# Designing a minibinder for methylated-DNA--protein-cysteine methyltransferase

How can a small helical protein cover a surface where nonpolar side chains lie among charges of both signs? This site on the Actinomycetes methylated-DNA--protein-cysteine methyltransferase poses that problem, since polar groups that lose water need new partners.

Target sequence: MDEELHERVRAVIGDVPPGKVATYGDIANLAGAPSPRLVGAILAEDGSDLPWHRILRANGTPAPHLAEEQLARLRTEGVLADGQKVDLRVYRWQQEEPEGGLW

Starting binder: MSERKRRVLERLRRQAERTDEPDYREVLERIRRRLESAPREEAERLARRLLMHAERNEIDELARRIREFIEELEEEANQ

In silico complex, binder last:
């Protein structure tokens, strides 16, 4: 893996703002990474200084083992969950937005 | 090295060998080597991050082995 891809993945993750979330697949698409599992592996390797709590599984859920910590951090940023599920329709970080100012 | 740590390392090795994605394999191999050689506190932090980001499914075998390893470390820290 070249260093540019690794740093690009990290940079895209760091761009997720407080109050928003992204999935591992979202990050992969934006960074040009070949898979969401590469994003997860990079976060595991050296993502401790990144907003890892803003990265969720595709269905809007945190990792089950650490769900309480991840959801608590999200709550401080105004991201609420129903049980353990974050409504991606409400909180998903999106680069292209205007639908003419509609939902 | 504990049996639970050994199982995590073996699962990582198998997962790196089975993937057809070279970038993913390379990161997994770096993680495995670091987990194997790291002092206890660093190994625990790395294992927790790996568990957090590798658990895309509850039945993921790697995640299960990592959870077992983390539980062992927590028990040792409380003794």
């Amino acid at each position: 893996m070249d260093e540019e891809l690794h740093e690009r993945v990290r940079a895209v993750i760091g761009d997720v703002p407080p109050g928003k979330v992204a999935t591992y697949g979202d990050i992969a698409n934006l960074a040009g990474a070949p898979s969401p599992r590469l994003v997860g592996a990079i976060l595991a390797e050296d993502g401790s200084d990144l907003p890892w709590h803003r990265i969720l599984r595709a269905n809007g859920t945190p990792a089950p083992h650490l769900a309480e910590e991840q959801l608590a951090r999200l709550r401080t940023e105004g991201v609420l969950a129903d049980g353990q599920k974050v409504d991606l329709r409400v909180y998903r970080w999106q680069q292209e937005e205007p639908e003419g100012g509609l939902w | 090295m504990s049996e639970r740590k050994r199982r995590v390392l073996e699962r990582l090795r198998r997962q790196a060998e089975r993937t057809d994605e070279p970038d993913y394999r390379e990161v997994l191999e770096r993680i495995r080597r670091r987990l194997e050689s790291a002092p206890r506190e660093e190994a625990e932090r790395l294992a927790r991050r790996l568990l957090m980001h590798a658990e895309r499914n509850e039945i993921d075998e790697l995640a299960r082995r990592i959870r077992e390893f983390i539980e062992e470390l927590e028990e040792e820290a409380n003794q």

Every structure and binding change here comes from a computational model, and none is measured. Each variant is made from the parent sequence, the best design up to that point.

## Variant 1

E to Q at position 55 alters a helix 3 residue resting against target P64. Is the target expected to be held more firmly?

Prediction: Yes, more firmly, and this becomes the parent sequence. Q55 lies against target Y24 and R37. A neutral amide may be easier to bury here than a carboxylate.

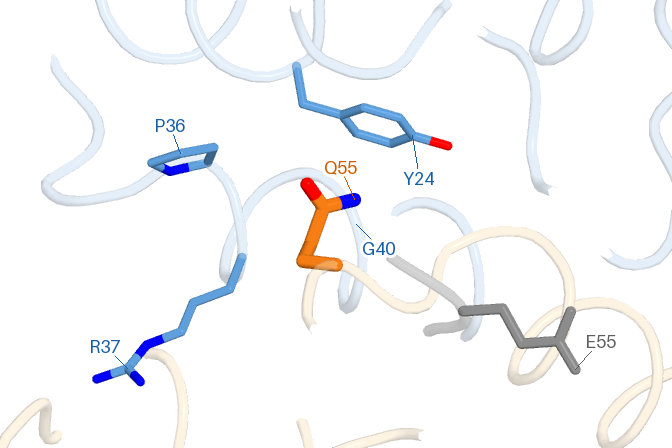
E to Q at position 55, old binder overlaid on the new pose, with the old side chain gray, the new orange, and target Y24, P36, R37 and G40 blue. In every panel, a dashed line is a polar contact in that particular model; the discussion ignores those that don't recur across predictions.

## Variant 2

D to E at position 20 lengthens a loop residue salt-bridged to target R37, while Q to T at position 55 shortens one touching target Y24 and R37. Is stronger binding predicted?

Prediction: No, it appears weaker, so the parent sequence stays. E20 has no lasting contact, and T55 touches only target Y24. Either lost contact with R37 could be responsible.

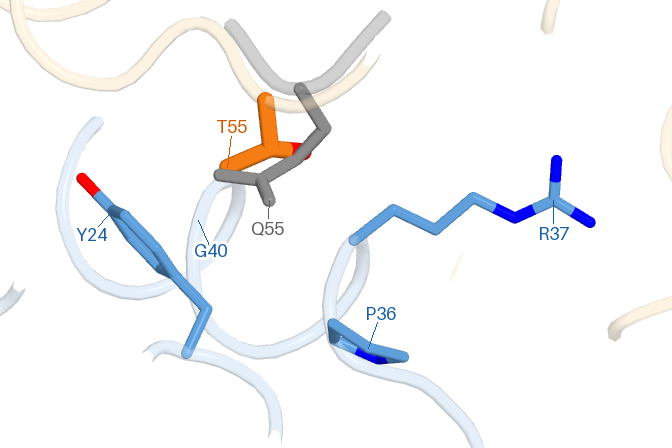
Q to T at position 55, with target Y24, P36, R37 and G40.

## Variant 3

R to Y at position 30 replaces helix 2's salt bridge partner for target E45, and L to T at position 51 alters helix 3's contact with target H65. Does predicted binding go down?

Prediction: Yes, sharply, and neither substitution is kept. The binder cannot be placed reliably. Losing the charge pair is a plausible cause, though T51 may contribute.

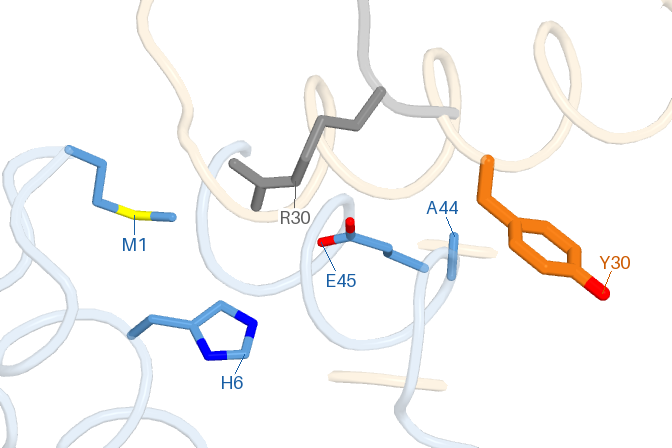
R to Y at position 30, overlaid on the earlier pose near target A44 and E45.

## Variant 4

E to H at position 21 changes a loop residue that touches target P34, hydrogen-bonds to S35 and pairs with R37. Y to E at position 24 removes a helix 2 ring against target R37 and A41. Is modelled binding enhanced?

Prediction: No, diminished, and the parent sequence stands. H21 retains only P34, while E24 forms a salt bridge to R37 but leaves A41. The new bridge apparently cannot repay the combined losses.

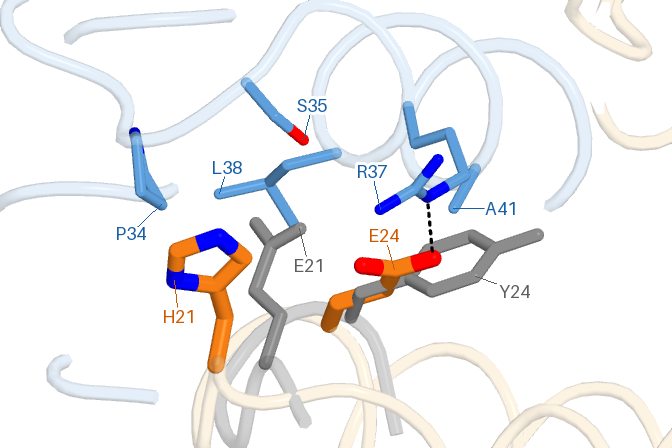
E to H at position 21 and Y to E at position 24, with target P34, S35, R37 and A41.

## Variant 5

Q to E at position 55 restores the acid where glutamine meets target Y24 and R37. N to S at position 78 alters a helix 4 residue without stable target contacts. What is the expected impact on binding?

Prediction: Negative, most likely, so both are dropped. E55 hydrogen-bonds to target H65, binder E58 pairs with target R57, and S78 remains unengaged. This fits a preference for glutamine at position 55.

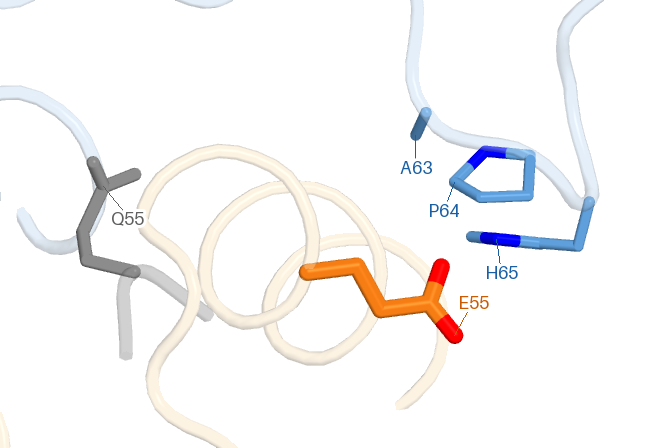
Q to E at position 55, old binder overlaid on the new pose, with target A63, P64 and H65.

## Variant 6

V to I at position 27 enlarges a helix 2 residue touching target M1, A41, I42 and E45. M to Y at position 52 enlarges a helix 3 residue among target W52, A63, L66 and Q70. True or false: predicted binding changes very little.

Prediction: False; it deteriorates, and neither is kept. Both retain their neighbours and Y52 hydrogen-bonds to Q70, but binder R30 stops packing against target E45. Extra bulk at either position may disturb the fit.

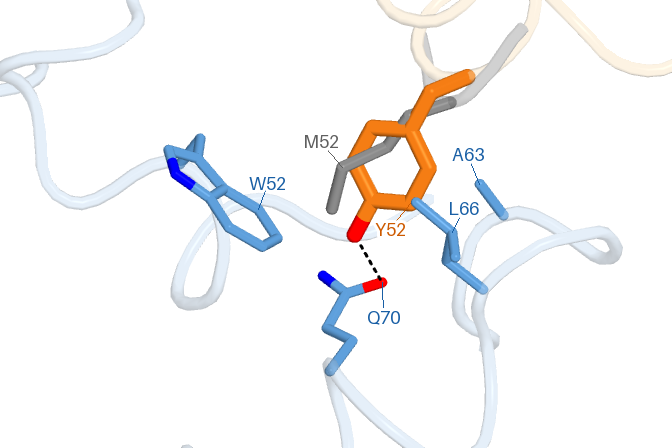
M to Y at position 52, with target W52, A63, L66 and Q70.

## Variant 7

D to Y at position 23 puts a ring on helix 2 where aspartate touches target M1 and L38. Does the model have the target bound more firmly?

Prediction: No, far less firmly, so the parent sequence is unchanged. No dependable arrangement emerges, leaving no contacts to explain the drop.

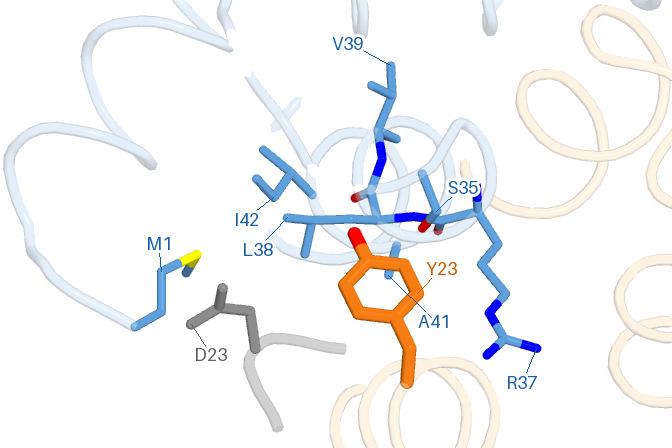
D to Y at position 23, overlaid on the earlier pose near target M1, R37 and L38.

## Variant 8

R to N at position 30 replaces the arginine paired with target E45. Is this variant predicted to bind more strongly?

Prediction: No, it appears to bind much more weakly and is discarded. Its placement is uncertain, but asparagine probably lacks the reach and charge to hold E45.

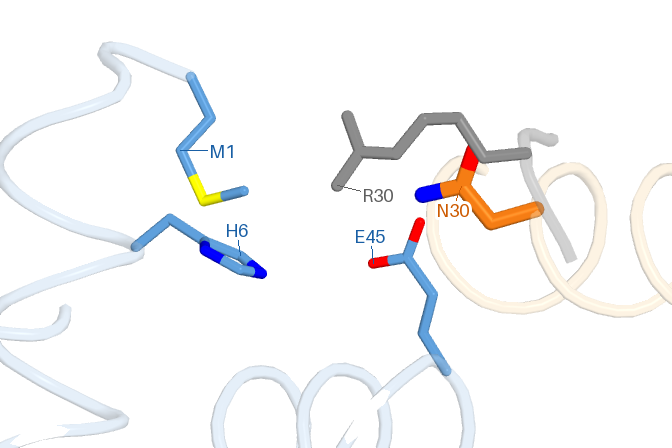
R to N at position 30, overlaid on the earlier pose near target M1, H6 and E45.

## Variant 9

M to H at position 52 changes the residue among target W52, A63, L66 and Q70. R to A at position 56 trims a helix 3 side chain that only grazes target R57. Does computed binding fall?

Prediction: No, it rises instead, and both join the parent sequence. H52 hydrogen-bonds to Q70 while touching its other neighbours, and A56 meets target Y24. Binder R48 hydrogen-bonds to target H65, while Q55 trades R37 for P64 and bonds to the H65 backbone. A compact polar ring, removal of a positive charge near R57, or both may let helix 3 settle better.

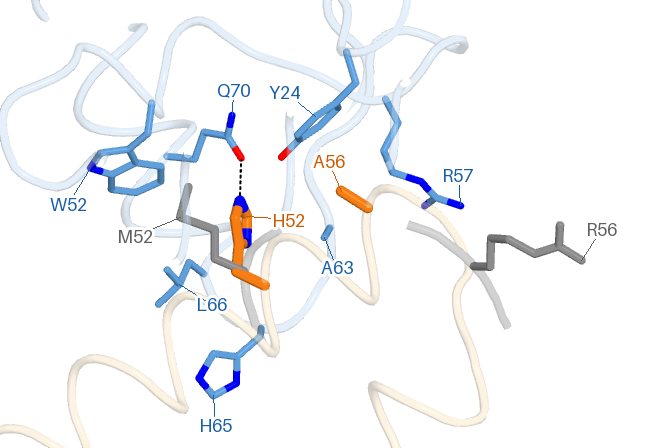
M to H at position 52 and R to A at position 56, with target Y24, W52, R57, H65 and Q70.

## Variant 10

D to R at position 23 reverses the charge beside target M1 and L38. Y to D at position 24 removes the ring against target R37, L38 and A41. Is predicted binding enhanced?

Prediction: No, greatly diminished, and neither carries forward. Without a trustworthy structure, the loss cannot be traced to particular contacts.

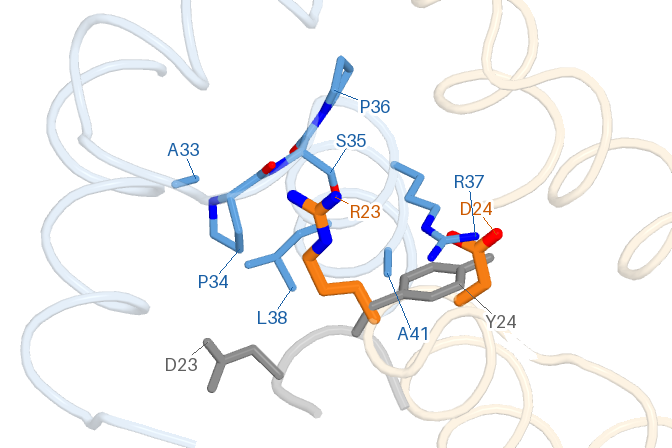
D to R at position 23 and Y to D at position 24, overlaid on the earlier pose near target R37, L38 and A41.

## Variant 11

Y to E at position 24 replaces that same ring against target R37, L38 and A41. R to E at position 45 changes a helix 3 residue with no persistent target contact. How is binding expected to respond?

Prediction: Negligibly, most likely, so the parent sequence stays. E24 pairs with R37, and binder E45 remains unengaged. Binder D23 and R49 gain hydrogen bonds to the target backbone, while binder T19, N57 and I59 lose contacts. Gains and losses may cancel.

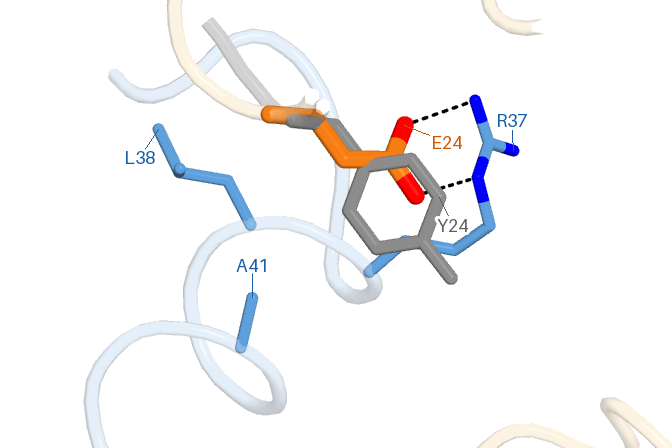
Y to E at position 24, with target R37, L38 and A41.

## Variant 12

H to I at position 52 removes the ring that touches target W52, A63 and L66 and hydrogen-bonds to Q70. True or false: modelled binding hardly changes.

Prediction: False; it worsens, and histidine stays. I52 reaches only L66. Binder A56 gains target A63, but R48 and Q55 lose their hydrogen bonds to target H65. Histidine seems to support this wider network.

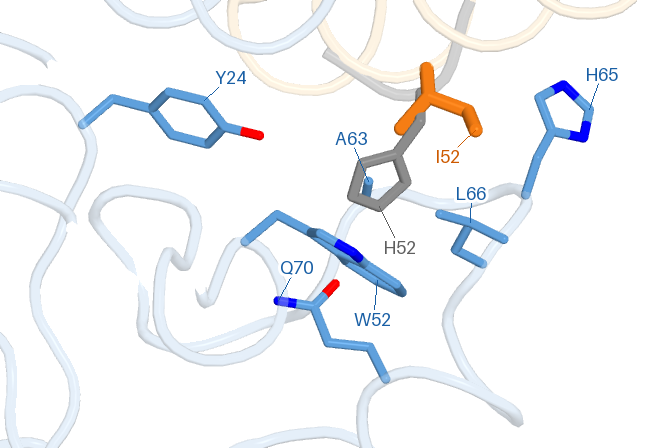
H to I at position 52, with target W52, A63, H65, L66 and Q70.

## Variant 13

D to Y at position 23 replaces the acid beside target M1 and L38. R to S at position 48 shortens a helix 3 residue that leans on and hydrogen-bonds to target H65. Is a firmer hold predicted?

Prediction: Yes, firmer, and this becomes the parent sequence. Y23 touches target D2, H6 and L38, hydrogen-bonding to H6. Binder S48 keeps the bond to H65, which H52 and Q55 now lie against, while T19 loses its bond to target R37 and E26 leaves target M1. Since Y23 fares badly in variant 7, it may depend on S48, the substitutions from variant 9, or both.

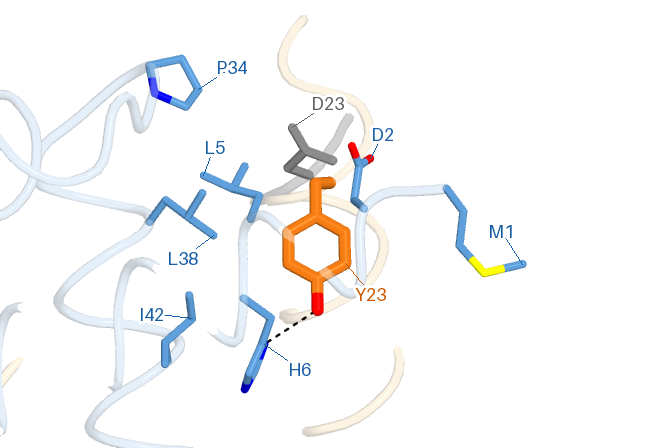
D to Y at position 23, with target M1, D2, H6 and L38.

## Variant 14

H to R at position 52 replaces a ring that nestles among target W52, A63, H65 and L66 and hydrogen-bonds to Q70 and the L66 backbone. Is stronger binding expected?

Prediction: No, it appears far weaker, and histidine is retained. The model finds no convincing placement. A long, charged side chain probably suits this partly nonpolar pocket poorly.

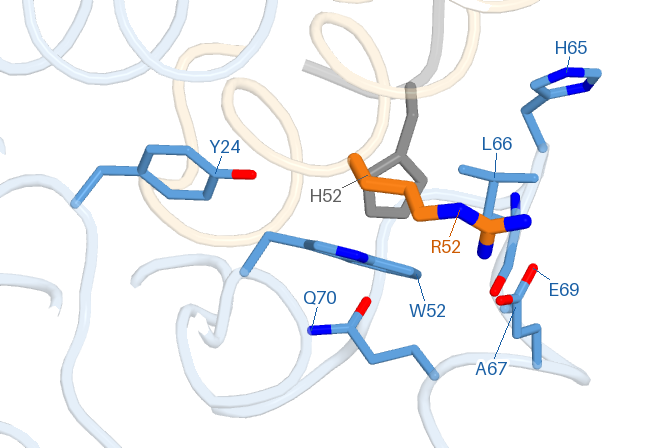
H to R at position 52, overlaid on the earlier pose near target W52, H65, L66 and Q70.

## Variant 15

Y to F at position 24 removes the hydroxyl from the ring against target R37, L38 and A41. Does predicted binding go down?

Prediction: Yes, it goes down, so tyrosine stays. F24 keeps the same neighbours, binder T19 regains its bond to R37, and binder N57 touches target Y24. These contacts do not explain the decline.

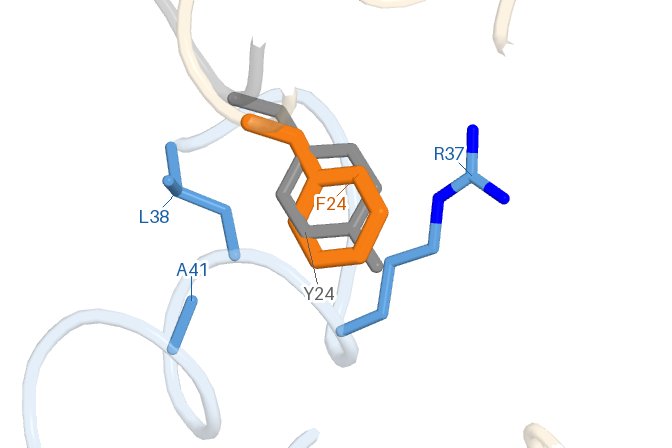
Y to F at position 24, with target R37, L38 and A41.

## Variant 16

Y to M at position 24 replaces the ring against target R37, L38 and A41, and R to H at position 30 replaces the arginine paired with target E45. Is computed binding enhanced?

Prediction: No, greatly diminished, and both are dropped. M24 only brushes R37, and H30 touches and hydrogen-bonds to E45 without a salt bridge. Binder E21 loses target P34 and S35, and Y23 loses its bond to target H6. Together the substitutions seem to loosen the grip of helix 2 and the preceding loop.

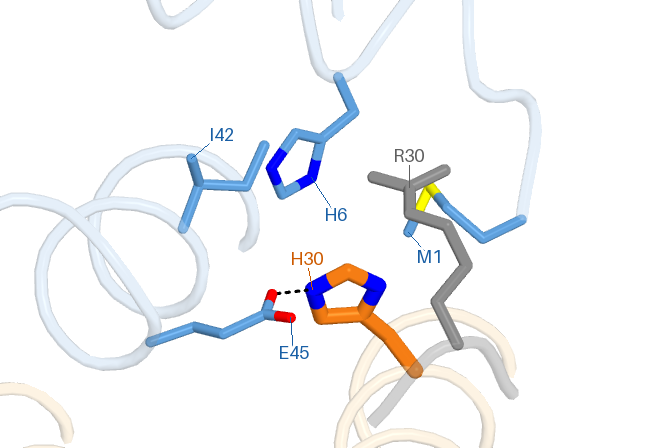
R to H at position 30, old binder overlaid on the new pose, with target H6, I42 and E45.

## What does this target want from a binder?

The best design is variant 13, predicted to bind far better than the start. It carries Y23, S48, H52, Q55 and A56.

Final binder: MSERKRRVLERLRRQAERTDEPYYREVLERIRRRLESAPREEAERLASRLLHHAQANEIDELARRIREFIEELEEEANQ

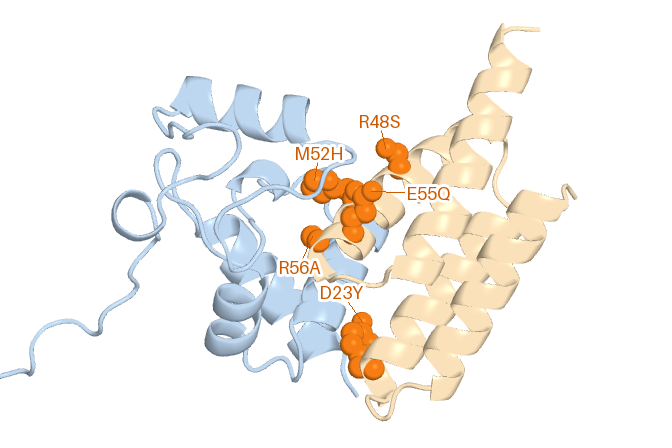
The final complex, target pale blue and binder pale orange, with side chains that differ from the start as orange spheres.

Along binder helix 2, the predictions favor a long, positive arginine at position 30 for target E45, and tyrosine over phenylalanine at position 24. Tyrosine at position 23 reaches target H6, but is favored only alongside the final helix 3 residues. In the preceding loop, acidic E21 engages target S35 and R37, though it is never tested alone.

Along binder helix 3, they favor histidine at position 52, combining packing with a hydrogen bond to target Q70, and neutral glutamine at position 55. Small residues at positions 48 and 56 fit, although their separate effects are unknown. The untested binder H53 also sits within the interface, hydrogen-bonded to target Y24.

The predictions argue against replacing R30, putting isoleucine or arginine at position 52, or restoring the acid at position 55. They also suggest that a new hydrogen bond or salt bridge is no assurance of improvement when neighbouring contacts are lost.